Side-chain changes in a minibinder against a bacterial DUF1667 domain-containing protein

The site on this bacterial DUF1667 domain-containing protein posed a mixed chemical problem. A binder had to pair with exposed backbone, cover a hydrophobic patch on a helix and accommodate several surrounding arginines. All structures were computed, and every verdict on binding came from a prediction of interface quality, not from a measurement.

Target sequence: MTELVCIVCPKGCHLFVDEQKDFAVTGQSCPRGEAYGREELISPIRTVTSTVRIEGALCRRCSVKTDRAIPKSLVFEAVRQLDGVLLHAPIREGQTVIAQVCGTDVCFVCTRDMEREDTYESVYSGLGSRDY

Starting minibinder, 83 residues: RKFSVKNYKKSENVKALLYEDKKEGAIILYLNKSKLSEEERNDAIEDLVEFFKEETGLIVAVEEVEFDPKKVIEEDGVEIEFQ

Predicted structure:
Amino acid sequence: MTELVCIVCPKGCHLFVDEQKDFAVTGQSCPRGEAYGREELISPIRTVTSTVRIEGALCRRCSVKTDRAIPKSLVFEAVRQLDGVLLHAPIREGQTVIAQVCGTDVCFVCTRDMEREDTYESVYSGLGSRDY
Amino acid sequence: RKFSVKNYKKSENVKALLYEDKKEGAIILYLNKSKLSEEERNDAIEDLVEFFKEETGLIVAVEEVEFDPKKVIEEDGVEIEFQ
Repeated sequence: MTELVCIVCPKGCHLFVDEQKDFAVTGQSCPRGEAYGREELISPIRTVTSTVRIEGALCRRCSVKTDRAIPKSLVFEAVRQLDGVLLHAPIREGQTVIAQVCGTDVCFVCTRDMEREDTYESVYSGLGSRDY
Repeated sequence: RKFSVKNYKKSENVKALLYEDKKEGAIILYLNKSKLSEEERNDAIEDLVEFFKEETGLIVAVEEVEFDPKKVIEEDGVEIEFQ
């Protein structure tokens, strides 16, 4: 039997899910708490963050996260999809990095803005690659 | 196994668990969502994900969740000490 906290309402009910009784849920105050408790054990979901490489920014890596939760069983495969991904600054918060994470409609998106490193040298725009 | 991380502030609200599956290993960083500000969580991601990827060669995932620092987060993982 597994205990978890329901997050579907402000009461924060302590749920007990009996895996041996077809995932029966107790402790809920509402029907949605029952569904949540079953789903969390049968098909647990997670929002996942990691990093990818970025070119042209001051930092070498950019933080990315899934824009919605994915099955917990897919977390490692999802992060492995990021291997070999290379972004090019500038990037914006919410910018899509991977559009179909593990074949789902979930995206990996950037978690914040990152400017090009030559932003500090705007006087050198003639040196920039803007025209090529 | 114990790691030394440059400029990292020790916090019981940041945990790293090693998952050594048969075919591949992975690290999950757990950031306590209610105990860390958004800035503190972002700083941990920037400081630790690259560090652990470079030190172990494993994929590194981050989960921002509620947890009690005094309890086991997950049975399947082995907590990594770092400072």

In the starting model, the binder's third strand hydrogen-bonded to target T49 and S50. Binder Y19, A26, I28 and I59 gathered around target F76, while E46 and E50 on the binder's helix paired with target R112 and R60. Each trial was compared with the reference, the best design up to that point.

Trial 1 made V49L/A61M. Binder V49, on the helix, had rested on target T51, and A61, in the third strand, had grazed target V48, T49, V75 and V79. The pair was strongly disfavored by the calculation. No reliable complex emerged, perhaps because one or both larger side chains lacked room.

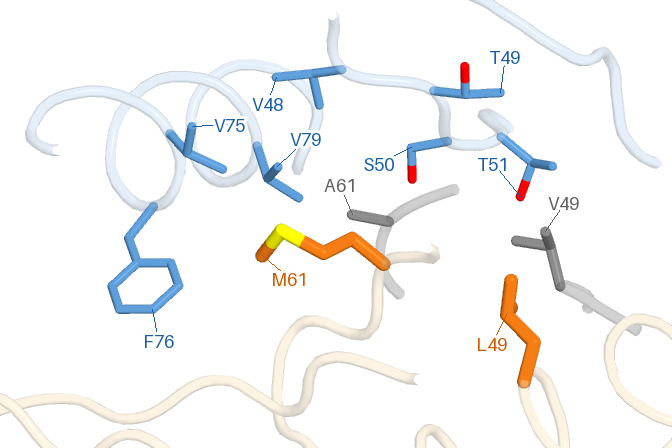
V49L/A61M near target T49, T51, V75 and V79, with old side chains gray, new ones orange and target residues blue. Here and below, any dashes link polar atoms that lie close in one sampled model; the text goes by what most predictions agree on, which may be fewer bonds.

Trial 2, E63D, shortened a third-strand glutamate that lay against target R46 and formed a salt bridge with it. The variant ranked far lower and could not be placed with confidence. Since aspartate kept the charge, the loss of reach was a plausible cause.

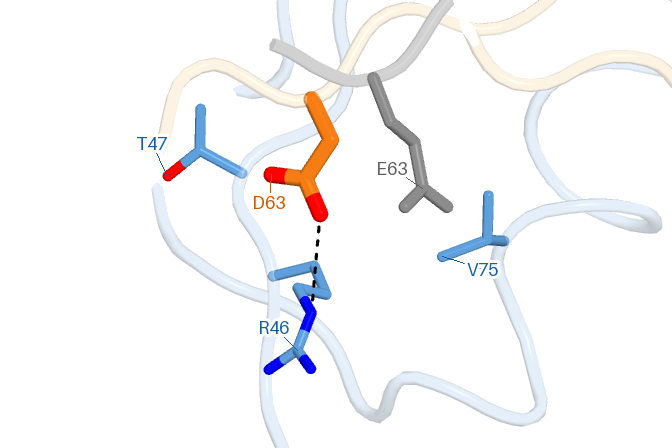
E63D beside target R46, T47 and V75.

Trial 3 introduced V60D in the same strand, where the valine's backbone hydrogen-bonded to target S50. The calculation heavily disfavored it, and the binding mode became uncertain. Aspartate suits strands poorly and is costly to bury, so it may have unsettled the backbone pairing.

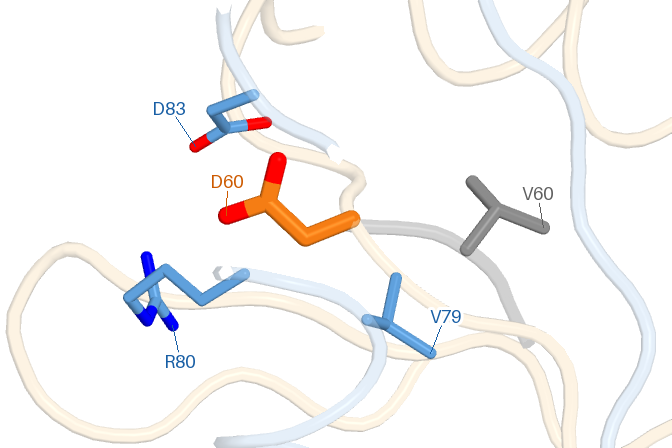
V60D, laid onto the earlier design's pose, with target V79, R80 and D83.

Trial 4 made E75D in a binder loop, at a position with no lasting target contact. It ranked higher and became the reference. The aspartate also stayed free of the target, and binder E63 lost its salt bridge to target R46, so the contacts did not explain the gain.

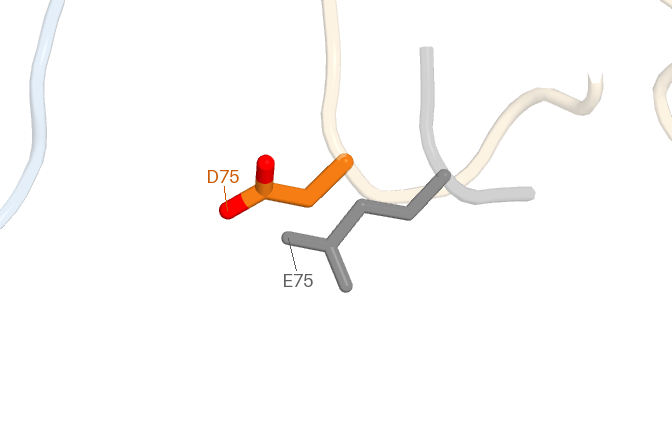
E75D, with no target residue near enough to draw.

Trial 5, K71W, replaced a loop lysine that paired with target E3 and leaned on target H14. The change was disfavored. Tryptophan kept the H14 contact without the salt bridge, the binder shifted, and binder E63 regained its bridge to target R46. Aromatic packing apparently did not make up for the positive charge.

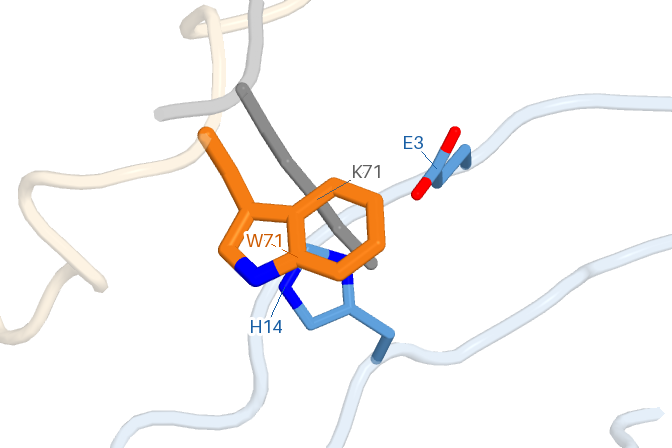
K71W with target E3 and H14.

Trial 6 combined D21P/E64R. Binder D21, in a loop, had only brushed target R80, as third-strand E64 had target T49. The design ranked far below the reference and gave no dependable pose. Proline may have distorted the loop, or the added positive charge may have suited the arginine-rich site poorly.

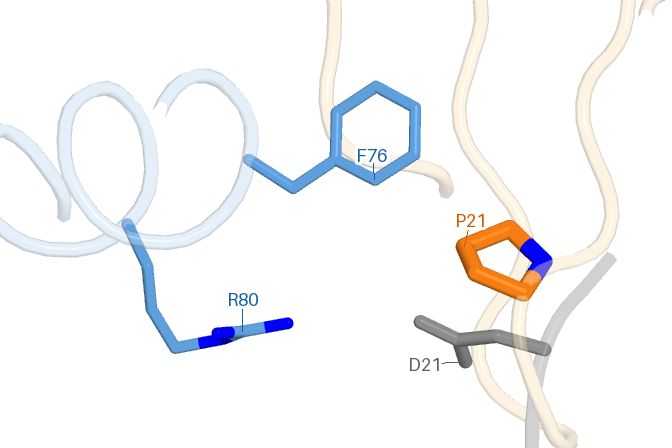
D21P near target F76 and R80.

Trial 7 made I59P/E74K in two binder loops. I59 had packed against target F76, V79 and R80, and E74 had formed salt bridges with target R46 and K72. The calculation strongly disfavored the pair, leaving the placement unresolved. Reduced hydrophobic cover and charge repulsion were both plausible causes, but could not be separated.

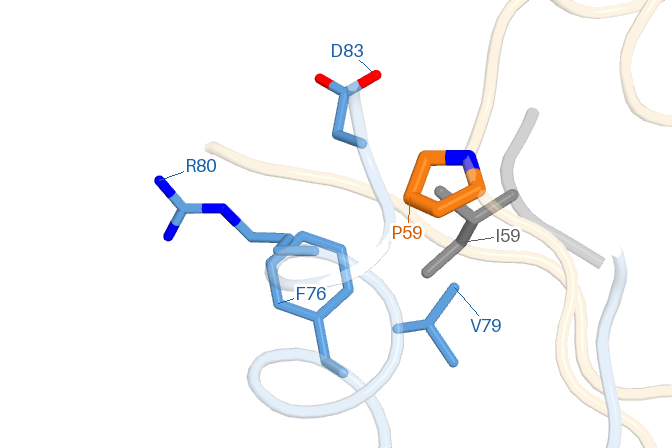
I59P with target F76, V79, R80 and D83.

Trial 8, K71Q, returned to the lysine that met target E3 and H14. It ranked far lower. Glutamine held neither contact, although the bridge from binder E63 to target R46 reappeared. Losing the packing as well as the charge might explain why it fared worse than tryptophan.

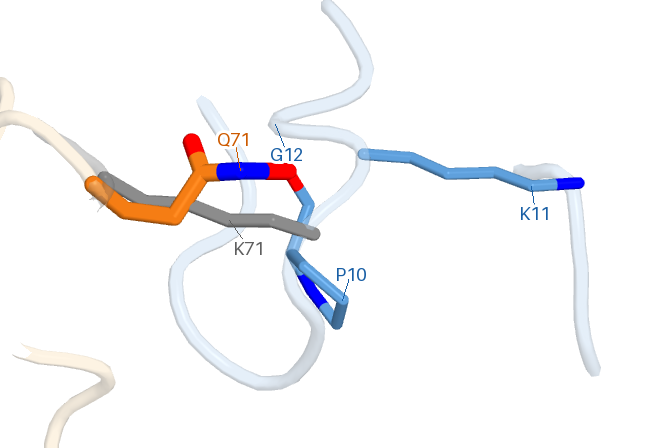
K71Q, with the old binder laid onto the new pose, near target P10, K11 and G12.

Trial 9 made E50D/I59L. On the binder's helix, E50 had paired with target R60 and lain against R61, while I59 covered target F76, V79 and R80. These changes were heavily disfavored. D50 bridged to R61 in place of R60, L59 lost V79, and binder E63 again paired with target R46. Length or branching probably mattered, since charge and hydrophobic character were preserved.

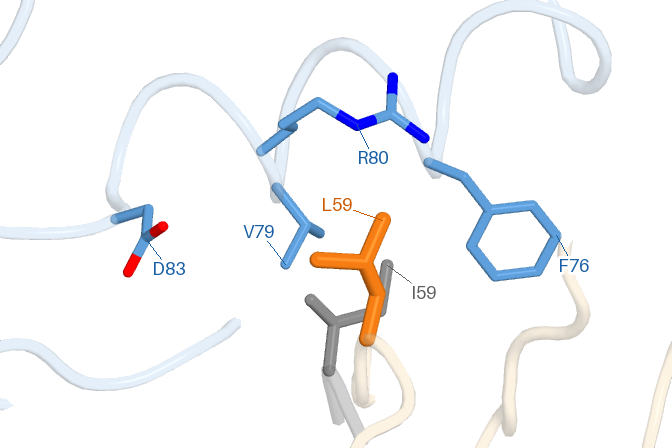
I59L beside target F76, V79, R80 and D83.

Trial 10 introduced E46L/A61I, replacing the helix glutamate that paired with target R112 and the strand alanine that skimmed target V48, T49, V75 and V79. The variant ranked far lower, with no credible complex. Either the removed acid or crowding beside the strand could have been responsible.

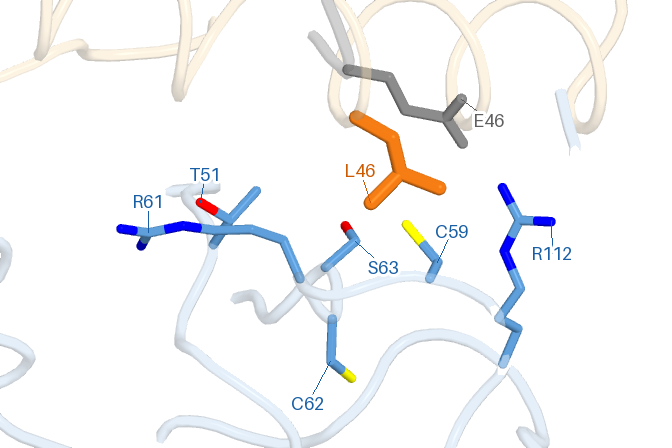
E46L among target T51, R61, C62, S63 and R112.

Trial 11 made I28L/K71E. Binder I28, in the second strand, had touched target F76, and K71 had engaged target E3 and H14. The calculation strongly disfavored the design and could not settle its position. A glutamate facing E3 would be expected to repel it, though altered packing on F76 may also have contributed.

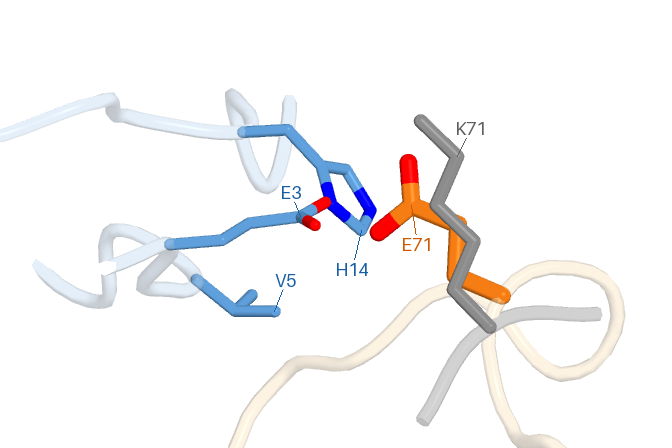
K71E, laid onto the earlier design's pose, with target E3, V5 and H14.

Trial 12 combined E54K/E63D. Binder E54, on the helix, had no consistent partner, and E63 in this reference rested on target R46 without a salt bridge. The pair ranked far lower and yielded no trustworthy pose. This echoed trial 2 and again suggested a need for length at position 63, although E54K could have added to the loss.

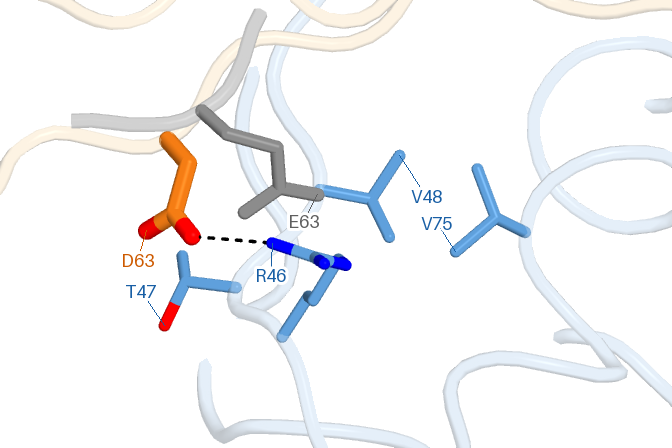
E63D near target R46, T47, V48 and V75.

Trial 13 made E66F/F67G in the loop after the third strand, where E66 had lain on target I7 and F67 had grazed target V5. The calculation favored the pair, which joined E75D in the reference. Neither new residue held a steady contact, but the binder shifted. Its N42 now hydrogen-bonded to target T111 and packed against R112, while its E38 approached the like-charged target E93 and its E74 lost the bridge to target K72. The benefit may have come indirectly from reseating the helix, and neither change could be credited alone.

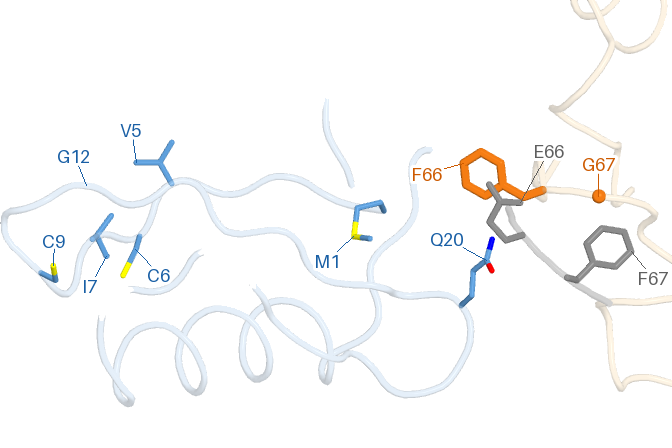
E66F/F67G with target V5, C6, I7 and C9.

Trial 14, E63Y, replaced the strand glutamate, which in the shifted pose both packed and formed a salt bridge with target R46. It ranked higher and was carried forward. Tyrosine stayed against R46 and also reached target V75. Together with the aspartate results, this suggested that reach and packing surface mattered more here than negative charge.

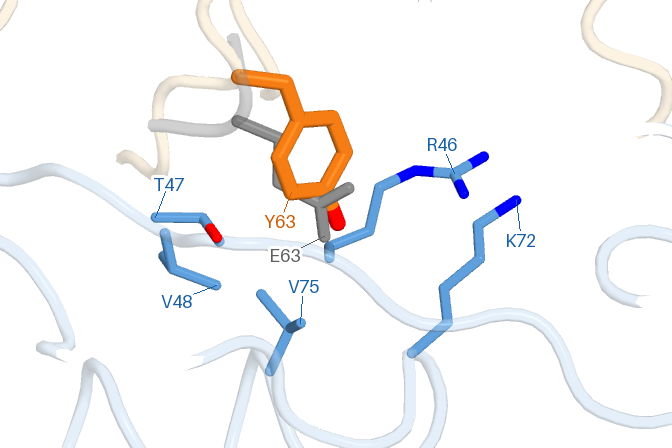
E63Y, with the old binder laid onto the new pose, beside target R46, K72 and V75.

Trial 15, E24D, shortened a loop glutamate that paired with target R80. The change was disfavored. D24 exchanged the salt bridge for a backbone hydrogen bond to R80 and settled against target F76, while binder Y19 lost its contact with F76. The longer acid probably reached the arginine without disturbing that cluster.

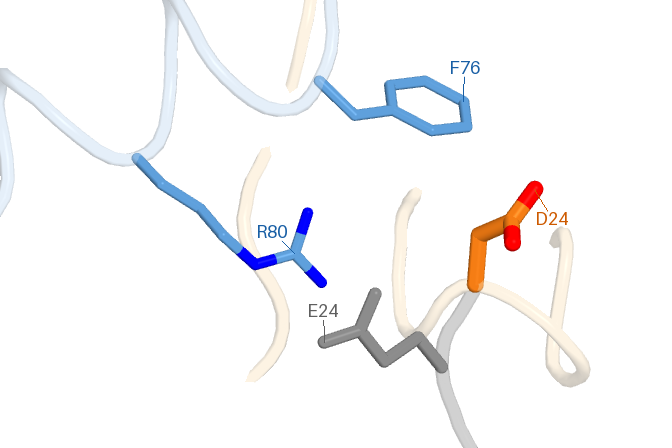
E24D with target F76 and R80.

Trial 16 made K71I, at a lysine that by then only brushed target V5. It ranked lower. Isoleucine found no stable partner, binder Y19 and V65 lost target F76 and I7, respectively, and binder E24 traded its salt bridge with target R80 for a backbone hydrogen bond and contact with F76. With the E3 bridge already absent, the lysine's charge or polarity may have helped indirectly, by keeping its loop suitably placed.

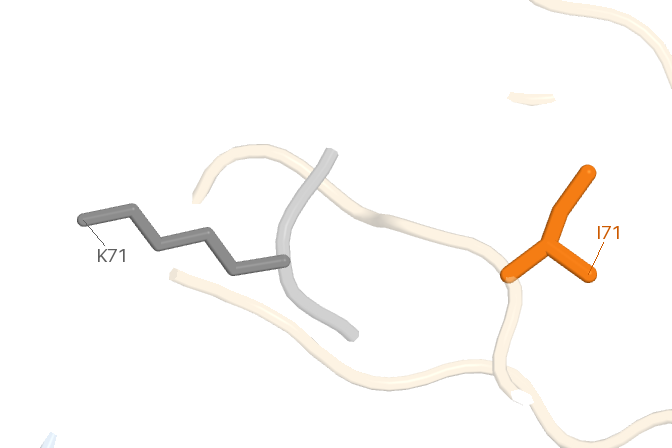
K71I, with the old binder laid onto the new pose and no target residue near enough to draw.

The best design was that of trial 14, carrying E63Y/E66F/F67G/E75D. It ranked far higher than the start, and its interface was predicted with confidence.

Final sequence: RKFSVKNYKKSENVKALLYEDKKEGAIILYLNKSKLSEEERNDAIEDLVEFFKEETGLIVAVYEVFGDPKKVIEDDGVEIEFQ

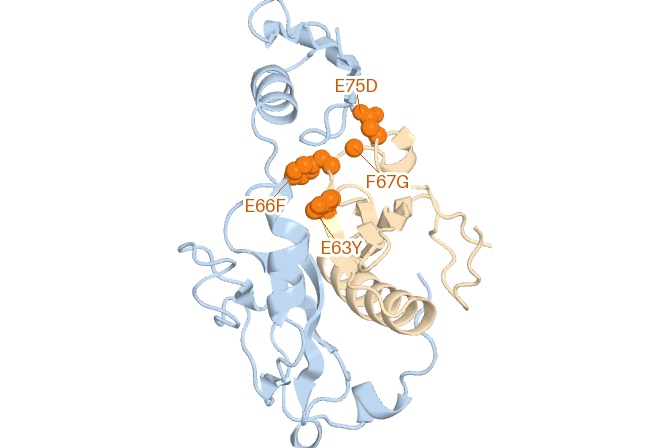
The final complex, with the target pale blue, the binder pale orange and side chains that differ from the start as orange spheres.

Overall, the predictions favored a binder strand whose backbone at V60 and V62 bonded to target S50 and T49, with a large side chain, Y63, spanning target R46 and V75. Hydrophobic binder residues Y19, A26, I28 and I59 enclosed target F76, and binder V49 covered target T51. In the final model, binder V65, F66 and I73 added packing on target I7, C9/P10 and V5, while the backbone of binder K9 and K10 held target Y132. Acids on the binder met the target's basic residues: E24 with R80, D43 and E46 with R112 and R130, D47 with R130, and E74 with K72.

The predictions disfavored shorter acids at binder positions 24 and 63, aspartate at 60, and every tested replacement of K71. On the less certain evidence of paired changes, they also argued against enlarging binder A61, replacing I59, putting proline in the contact loops and removing acids that face the target's arginines.